Designing a minibinder against a putative pterin-4-alpha-carbinolamine dehydratase

The chemical problem at this site is how to cover a mixed surface. A helix, neighbouring strands and loops bring phenylalanine, leucine and tryptophan together with acids, histidines and an asparagine. Burying greasy groups is generally favorable, but burying a polar group costs something unless a new partner replaces its water.

The target is a putative pterin-4-alpha-carbinolamine dehydratase from Actinomycetota, possibly just one domain of it: MADLIDGGRLAAWTAGRAWAQREGGLEREWTFPDFAAALEFVNAVGGLAEAQGHHPDIHLHDWNRVGLRLRTHSAGGITDHDLELAERVDELQDRPDGAG

The starting binder is a helical design of 92 residues: MAKKKSRERRSKALYRIWAAIIEDHVREYKRKPDLGYLDRLEKPLDYLKKVGKRRMNDEFFKEFEKEVKKVKDFVKKEKKKLKKKKKKKKSS

Predicted structure:
Amino acid sequence: MADLIDGGRLAAWTAGRAWAQREGGLEREWTFPDFAAALEFVNAVGGLAEAQGHHPDIHLHDWNRVGLRLRTHSAGGITDHDLELAERVDELQDRPDGAG
Amino acid sequence: MAKKKSRERRSKALYRIWAAIIEDHVREYKRKPDLGYLDRLEKPLDYLKKVGKRRMNDEFFKEFEKEVKKVKDFVKKEKKKLKKKKKKKKSS
């Protein structure tokens, strides 16, 4: 079971990223070229969530915008599981290595 | 066994999420009818049907396909309605 992330560590982690802390969760929003791209992102996030056994709140809205909110319900806040998922989600956008 | 159970669970989750996305967008259209909004929905509906056939089991896909069809029919009617209104304004 993961513990809540130390506030200083969490602040350092978010400082260089597009994720923001909000009411005990990590939040980020994306805008995609079209609905197909947004949906493929949602599906990919779903795959990561299934593999980790940790499910974010996913809000696909306005056709091509996706909002994610990550938190660990059982811990009442943000844990290493949330950071790990956020990092894997970021990799979906920042890869590929060779085409990047 | 574990593989089959996991696939069915994923199919159910996809159905629920995608159906909710469609319903939310239809509801938002009804609040502020707009031709551009409808145009942006057409390709996603076709895409959802195509991907859903591959990703959902037959049971969930049949239900999803019904919902997509209903929404596509609605979009077609609404686009025709809004295009007619737009031409009347321009011609006056």
């Amino acid at each position: 079971m993961a513990d809540l992330i130390d506030g200083g560590r969490l602040a350092a982690w978010t400082a260089g990223r597009a994720w923001a802390q909000r009411e005990g969760g990590l939040e980020r929003e994306w805008t995609f070229p079209d609905f197909a791209a947004a949906l493929e992102f949602v599906n990919a996030v779903g795959g990561l969530a299934e593999a980790q056994g940790h499910h974010p709140d996913i809000h696909l809205h306005d056709w091509n915008r996706v909002g994610l909110r990550l938190r660990t319900h059982s811990a009442g806040g943000i844990t290493d599981h949330d950071l790990e998922l956020a990092e894997r989600v970021d990799e979906l956008q920042d890869r590929p290595d060779g085409a990047g | 066994m574990a593989k089959k159970k996991s696939r069915e669970r994923r199919s159910k989750a996809l159905y629920r999420i995608w159906a909710a996305i469609i319903e939310d967008h239809v509801r938002e259209y009804k609040r502020k009818p707009d031709l551009g909004y409808l145009d942006r929905l057409e390709k996603p509906l076709d895409y959802l049907k195509k991907v859903g056939k591959r990703r959902m089991n037959d049971e969930f896909f049949k239900e999803f396909e019904k919902e997509v069809k209903k929404v596509k029919d609605f979009v077609k009617k609404e686009k025709k309605k809004l295009k007619k209104k737009k031409k009347k304004k321009k011609s006056s």

Every structure and binding outcome here is a computer prediction, with no assay behind it. A script picks the edits, always in the binder, and each candidate is built on and compared with the baseline, meaning the best design so far.

1. P44I replaces a proline in the binder's second helix that rests against target Phe35. By the model, this candidate is far more likely to bind, and it becomes the baseline. Ile44 keeps Phe35 and also reaches target Trp63, while binder Asp24 picks up target His59 and binder Leu41 loses its hold on Trp63. A branched hydrocarbon probably fills the space by these aromatic rings better, and removing proline restores a backbone NH that may steady the helix.

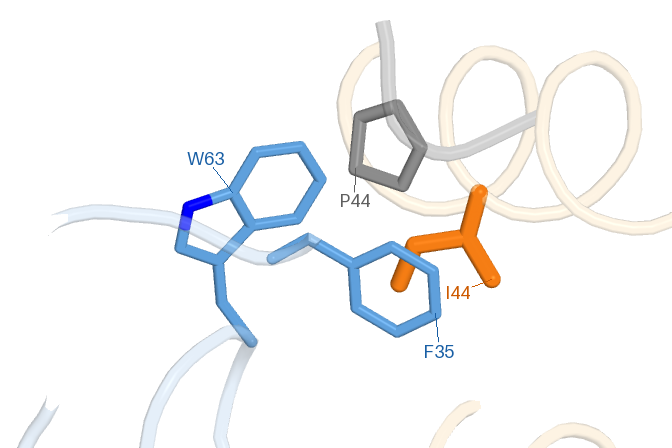
P44I beside target Phe35 and Trp63, with the old side chain gray, the new one orange and target residues blue. Throughout, dashed lines are the polar contacts of just the one model drawn; only those that persist from model to model count as bonds in the text.

2. W18F and Y47L come together. Trp18, in the first helix, touches target Leu39 and hydrogen-bonds to Asn43; Tyr47, in the second, covers target Phe35, Ala36 and Leu39. The pair is far less likely to bind, by the model, and is dropped. No reliable placement of the binder emerges. Phenylalanine cannot make the hydrogen bond and leucine lacks the broad ring, so either loss could be responsible.

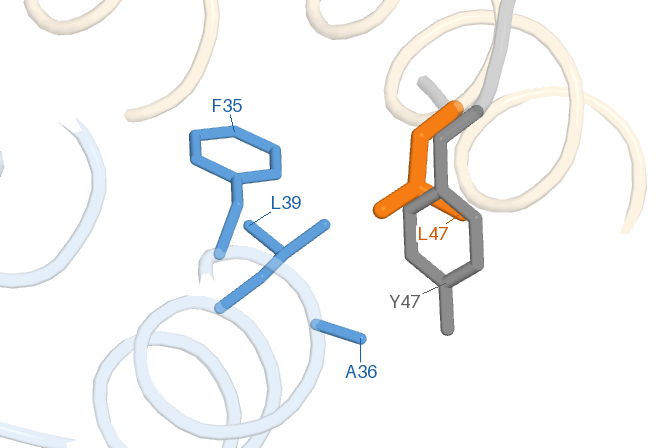
Y47L with target Phe35, Ala36 and Leu39.

3. R10Y and H25F both sit in the first helix. Arg10 has no consistent partner, whereas His25 touches target Leu60, His61 and Trp63 and hydrogen-bonds to the Trp63 backbone. The model finds the candidate more likely to bind, so both edits carry forward. Tyr10 lies over target Gly47, Phe25 meets Phe35 and Trp63, and binder Ile17 gains target Ile58. Glycine leaves room for a flat ring to approach a helix, and phenylalanine suits aromatic neighbours, but the credit cannot be divided.

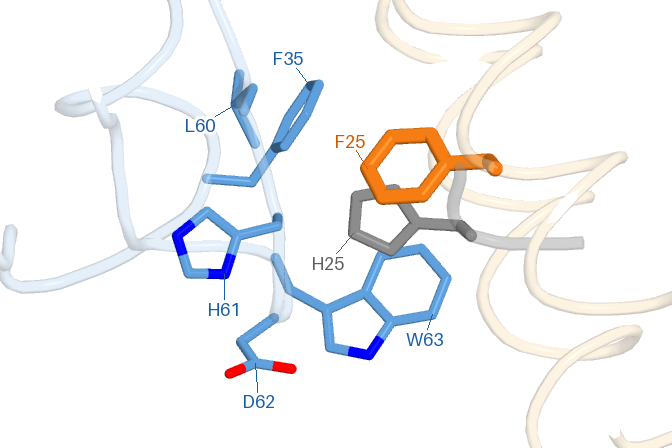
H25F among target Phe35, Leu60, His61, Asp62 and Trp63.

4. Y47W and L48I alter adjacent residues of the second helix. Both Tyr47 and Leu48 touch target Phe35 and Leu39, and the tyrosine also meets Ala36. Binding is far less likely, by the model, and the baseline stays. The complex has no dependable predicted arrangement. A larger ring or a branch closer to the backbone might disrupt the fit, even though both replacements are hydrophobic.

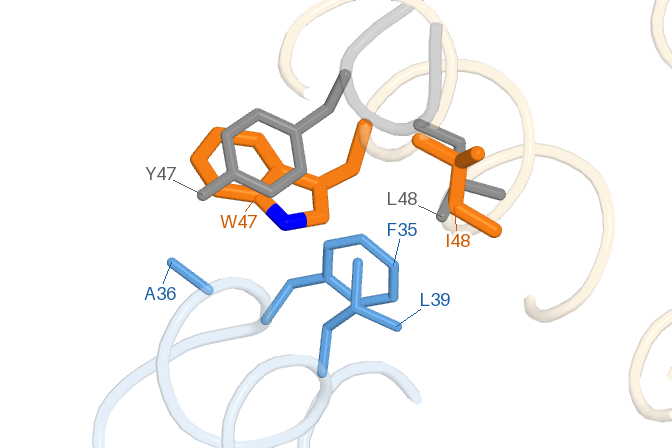
Y47W and L48I beside target Phe35, Ala36 and Leu39.

5. Y10W enlarges the ring over target Gly47, and L41E puts an acid in place of a second-helix leucine that only grazes target Trp63. The model rates this combination far less likely to bind, and it is set aside. Trp10 touches Gly47 and Glu50 of the target, and Glu41 still grazes Trp63. These contacts don't explain the loss, though a charge in a formerly greasy position could be costly.

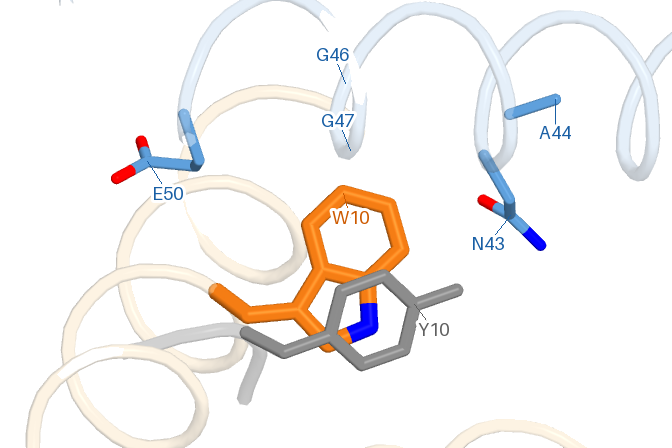
Y10W near target Asn43, Ala44, Gly46, Gly47 and Glu50.

6. Y10W is now paired with R40S. Tyr10 starts on target Gly47, and Arg40, in the second helix, leans on target Trp63. This candidate is far less likely to bind in the model, so neither edit stays. Trp10 spreads across target Asn43, Gly46 and Gly47, Ser40 still touches Trp63, and binder Glu28 ends up near the like charge of target Asp62. That repulsion may contribute. Both Trp10 candidates fare badly, which casts suspicion on the larger ring without isolating it.

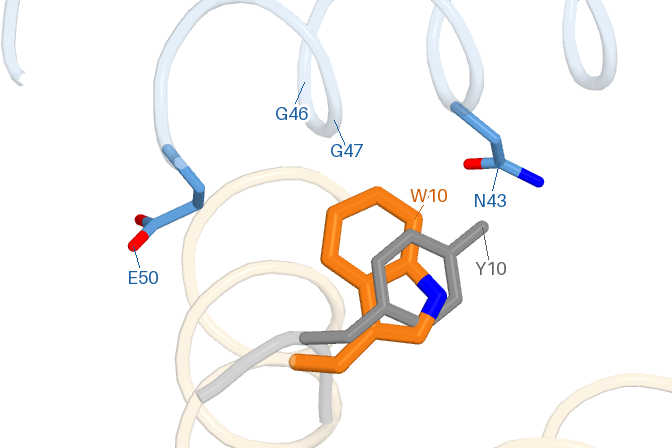
Y10W with target Asn43, Gly46, Gly47 and Glu50.

7. W18Y changes the ring that touches target Leu39 and Asn43 and hydrogen-bonds to the latter, while E42D shortens a second-helix acid with no regular target contact. The result is more likely to bind, by the model, and becomes the baseline. Tyr18 keeps Leu39 and the hydrogen bond, and Asp42 remains unengaged. Binder Tyr10 adds target Gly46 and a hydrogen bond to the Asn43 backbone, and binder Val51 gains Leu39, although binder Leu14 loses Asn43. The slimmer ring may let its neighbours settle closer, but E42D could also contribute.

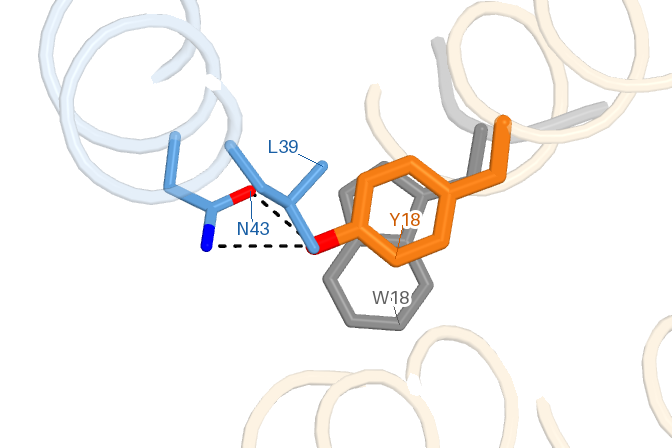
W18Y beside target Leu39 and Asn43.

8. Y47H shrinks the ring covering target Phe35, Ala36 and Leu39, and K90S replaces a third-helix lysine with no stable target contact. By the model, binding is about as likely as before, and the baseline is retained. His47 holds Phe35 and Ala36 but not Leu39, and Ser90 finds no partner. Binder Phe25 loses Phe35, while binder Arg9 gains a salt bridge to target Glu50. The smaller ring seems to provide enough cover.

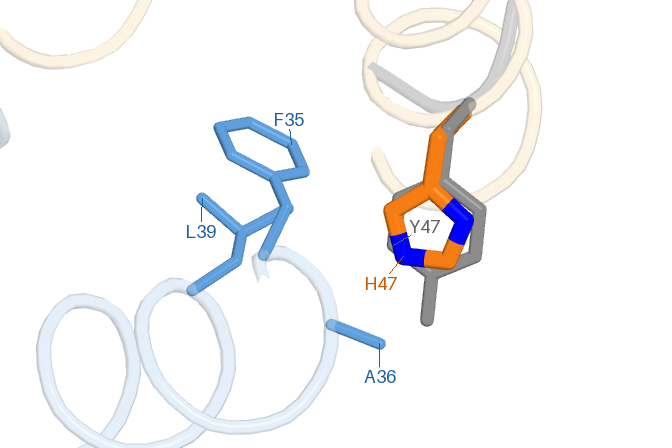
Y47H with target Phe35, Ala36 and Leu39.

9. F25Y adds a hydroxyl to the ring that currently sits among target Phe35, Leu60 and Trp63. That makes the design less likely to bind, by the model, and Phe25 stays. Tyr25 keeps Leu60 and Trp63, adds His61 and hydrogen-bonds to the Trp63 backbone, but leaves Phe35, much like the original histidine. Plausibly, a polar group draws the ring toward the backbone, and the new bond does not repay the cost of burying that group.

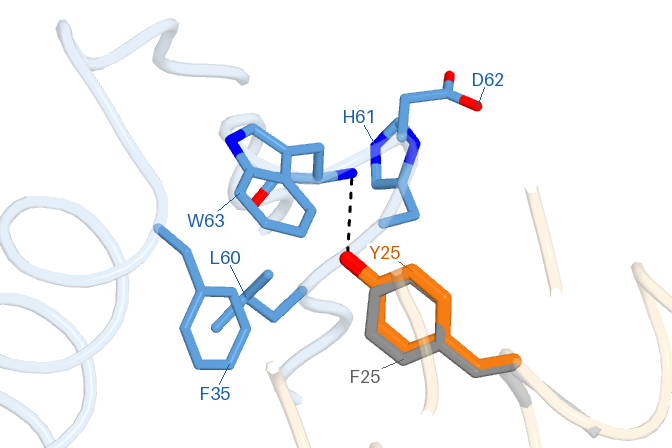
F25Y among target Phe35, Leu60, His61, Asp62 and Trp63.

10. Y37H and Y47H turn two second-helix tyrosines into histidines. Tyr37 rests on target Trp63, and Tyr47 on Phe35, Ala36 and Leu39. The model makes this candidate far less likely to bind, and it goes no further. His37 has no lasting target contact, while His47 behaves as in candidate 8. Since Y47H is tolerated there on the same baseline, the likely cause is losing the tyrosine against Trp63.

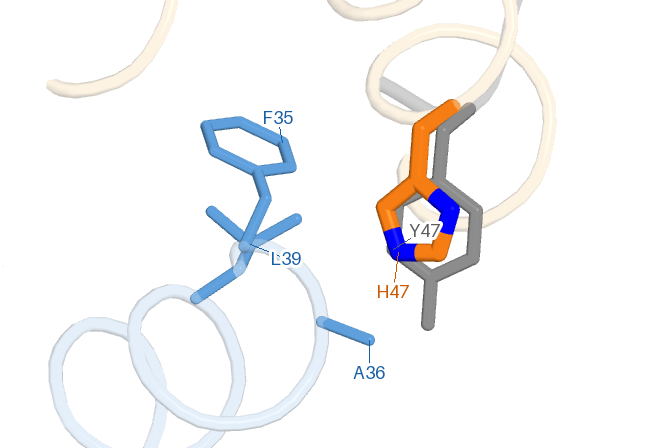
Y47H beside target Phe35, Ala36 and Leu39.

11. Y18F removes the hydroxyl from the ring that touches target Leu39 and hydrogen-bonds to Asn43. F25Q swaps the ring among target Phe35, Leu60 and Trp63 for a flexible amide. Together they are far less likely to bind, by the model, and are discarded. The binder cannot be positioned with confidence. Losing either the hydrogen bond or the aromatic contact could account for this.

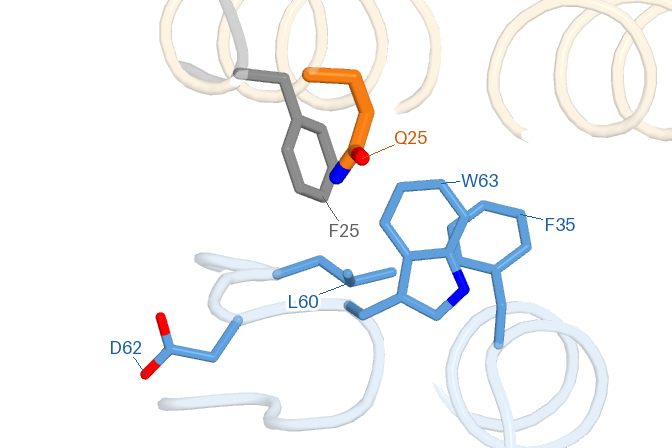
F25Q near target Phe35, Leu60, Asp62 and Trp63.

12. A13L lengthens a first-helix residue that touches target Glu50, and L38A trims a second-helix leucine with no steady partner on the target. In the model the candidate is more likely to bind, and it takes over as baseline. Leu13 reaches target Gly46 and His55, Ala38 stays out of the interface, and binder Arg9 forms a salt bridge with Glu50. Leucine probably fills space that alanine leaves empty, though its effect is not separated from that of L38A.

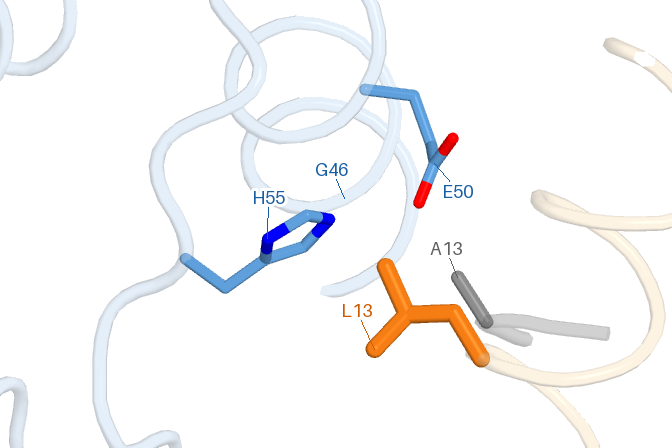
A13L with target Gly46, Glu50 and His55.

13. R55L replaces a second-helix arginine that forms a salt bridge with target Glu40 and touches Asn43. D58K reverses a third-helix charge that has no regular target partner. The modelled likelihood of binding is essentially unchanged, so neither is adopted. Leu55 keeps Asn43, Lys58 remains unengaged, and binder Ile17 contacts target Ile58. The salt bridge appears dispensable here, perhaps because water competes well for exposed charges.

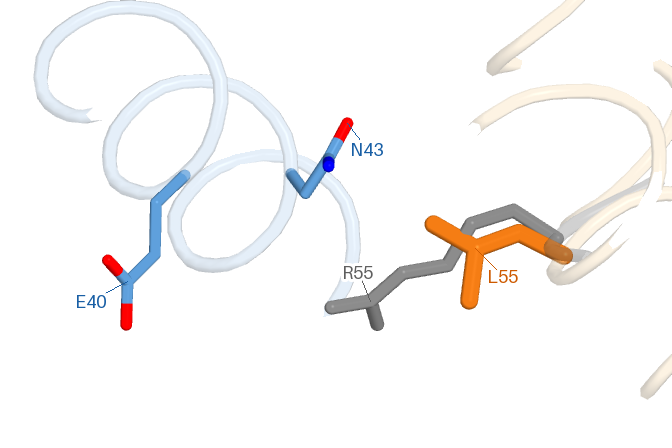
R55L beside target Glu40 and Asn43.

14. Y47H comes alone, again changing the ring on target Phe35, Ala36 and Leu39. It is neither more nor less likely to bind, by the model, and Tyr47 remains. His47 gives up Leu39 and binder Phe25 gives up Phe35, as in candidate 8. Those particular contacts seem expendable, possibly because other binder residues still cover both target side chains.

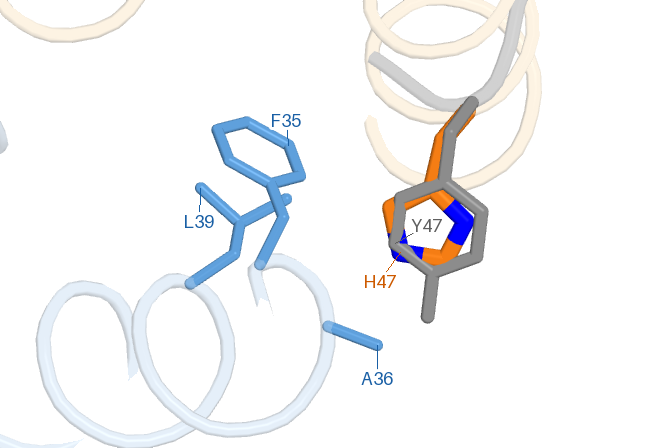
Y47H alone, with target Phe35, Ala36 and Leu39.

15. L13M changes the leucine against target Gly46 and His55, and Y18R changes the tyrosine that touches target Leu39 and hydrogen-bonds to Asn43. The model judges the pair far less likely to bind, leaving the baseline in place. No trustworthy binding geometry results. Arginine can donate hydrogen bonds, but a flexible, charged chain may be a poor substitute for a ring beside Leu39. Methionine's share is unknown.

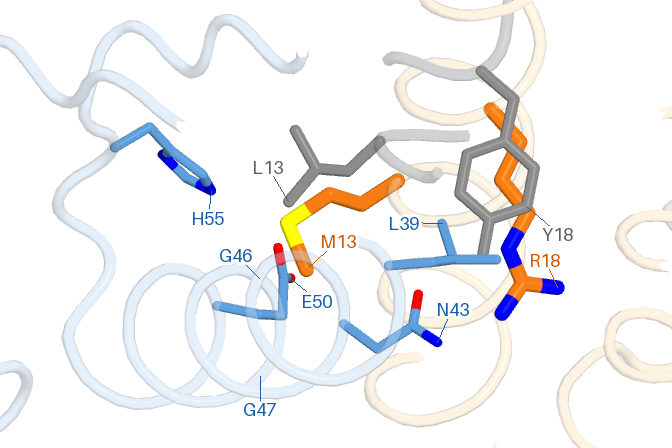
L13M and Y18R near target Leu39, Asn43, Gly46, Gly47, Glu50 and His55.

16. R40Y substitutes a ring for the arginine leaning on target Trp63. This single edit leaves the design far less likely to bind, by the model, and is rejected. Tyr40 still touches Trp63, so the contacts alone don't explain it. Arginine may offer a favorable cation–π interaction or help offset nearby target Asp62, and neither tyrosine nor the earlier serine supplies that charge.

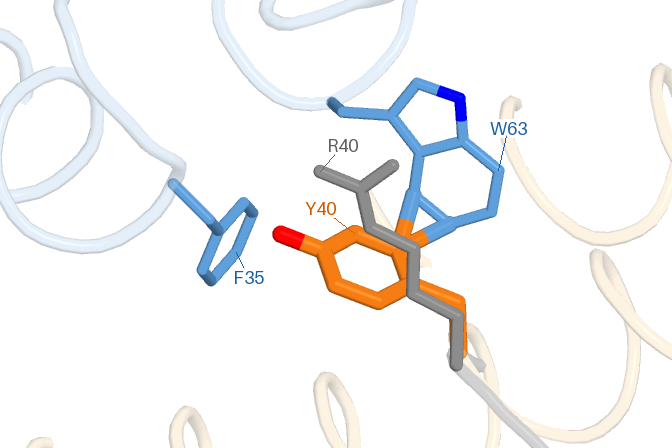
R40Y beside target Phe35 and Trp63.

17. K85S replaces a third-helix lysine that makes no consistent contact with the target. The model sees about the same chance of binding, and the baseline stands. Ser85 is equally unengaged, although binder Ile17 registers a contact with target Ile58. The position probably lies too far from the interface to matter.

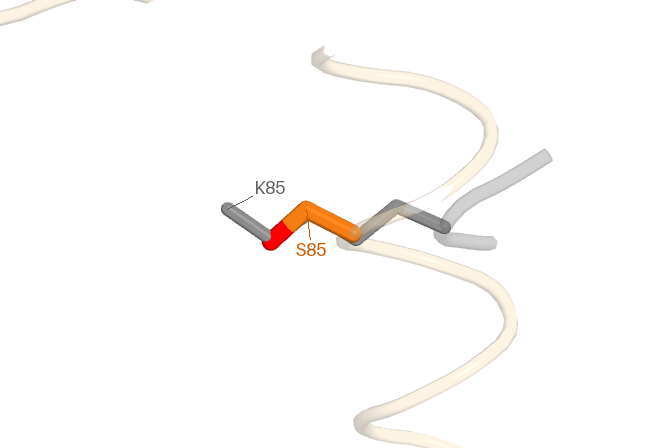
K85S, with no target residue close enough to be drawn.

18. R40T and R55Q remove two arginines, the first against target Trp63 and the second bridging to target Glu40 and touching Asn43. By the model this candidate is less likely to bind, and both arginines stay. Thr40 keeps Trp63, while Gln55 loses the salt bridge and only brushes Asn43. Candidates 13 and 16 make position 40 the stronger suspect, but weaker contact at 55 may add to the loss.

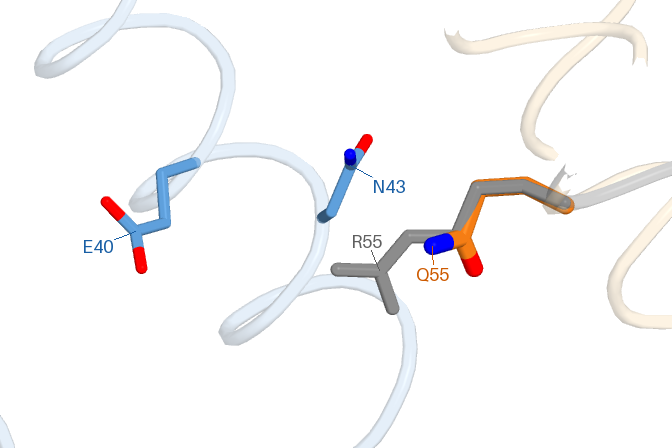
R55Q beside target Glu40 and Asn43.

The best design overall is candidate 12, which carries R10Y, A13L, W18Y, H25F, L38A, E42D and P44I. By the model it is far more likely to bind than the starting design, and its interface is predicted with confidence.

Its sequence is: MAKKKSRERYSKLLYRIYAAIIEDFVREYKRKPDLGYADRLDKILDYLKKVGKRRMNDEFFKEFEKEVKKVKDFVKKEKKKLKKKKKKKKSS

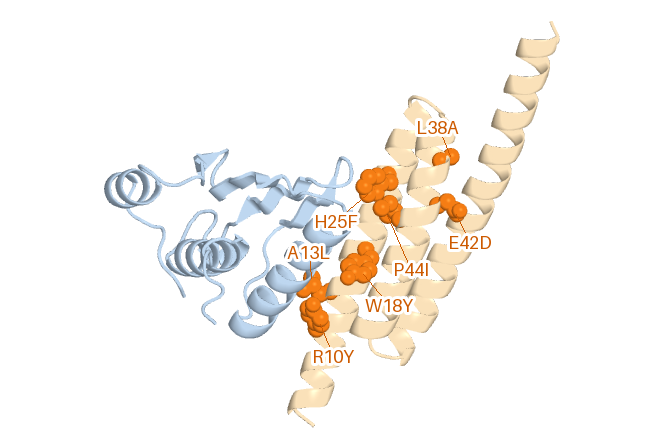
The whole final complex, with the target pale blue, the binder pale orange and side chains that differ from the start as orange spheres.

For this target, the predictions favor a closely fitted nonpolar core around its Phe35, Leu39, Leu60 and Trp63. On the binder, that means isoleucine at 44 and phenylalanine at 25, supported by Ile21, Leu48 and Val51, with tyrosine at 37 and arginine at 40 against Trp63. Position 47 accepts tyrosine or histidine, while leucine and tryptophan appear only in pairs that fare badly.

Along the target's helix, the predictions favor a ring at binder position 18 that can hydrogen-bond to Asn43, with tyrosine in the best design. Binder Tyr10 and Leu13 cover the glycine-rich stretch, though all three arrive alongside other edits. Binder Arg9 and Asp24 add polar contacts with target Glu50 and His59, while the salt bridge from binder Arg55 looks optional.

The clearest things to avoid in the binder are proline at 44, tyrosine at 25 or 40, and probably histidine at 37. Tryptophan at 10, small polar residues at 40, and phenylalanine or arginine at 18 are suspect on paired evidence only.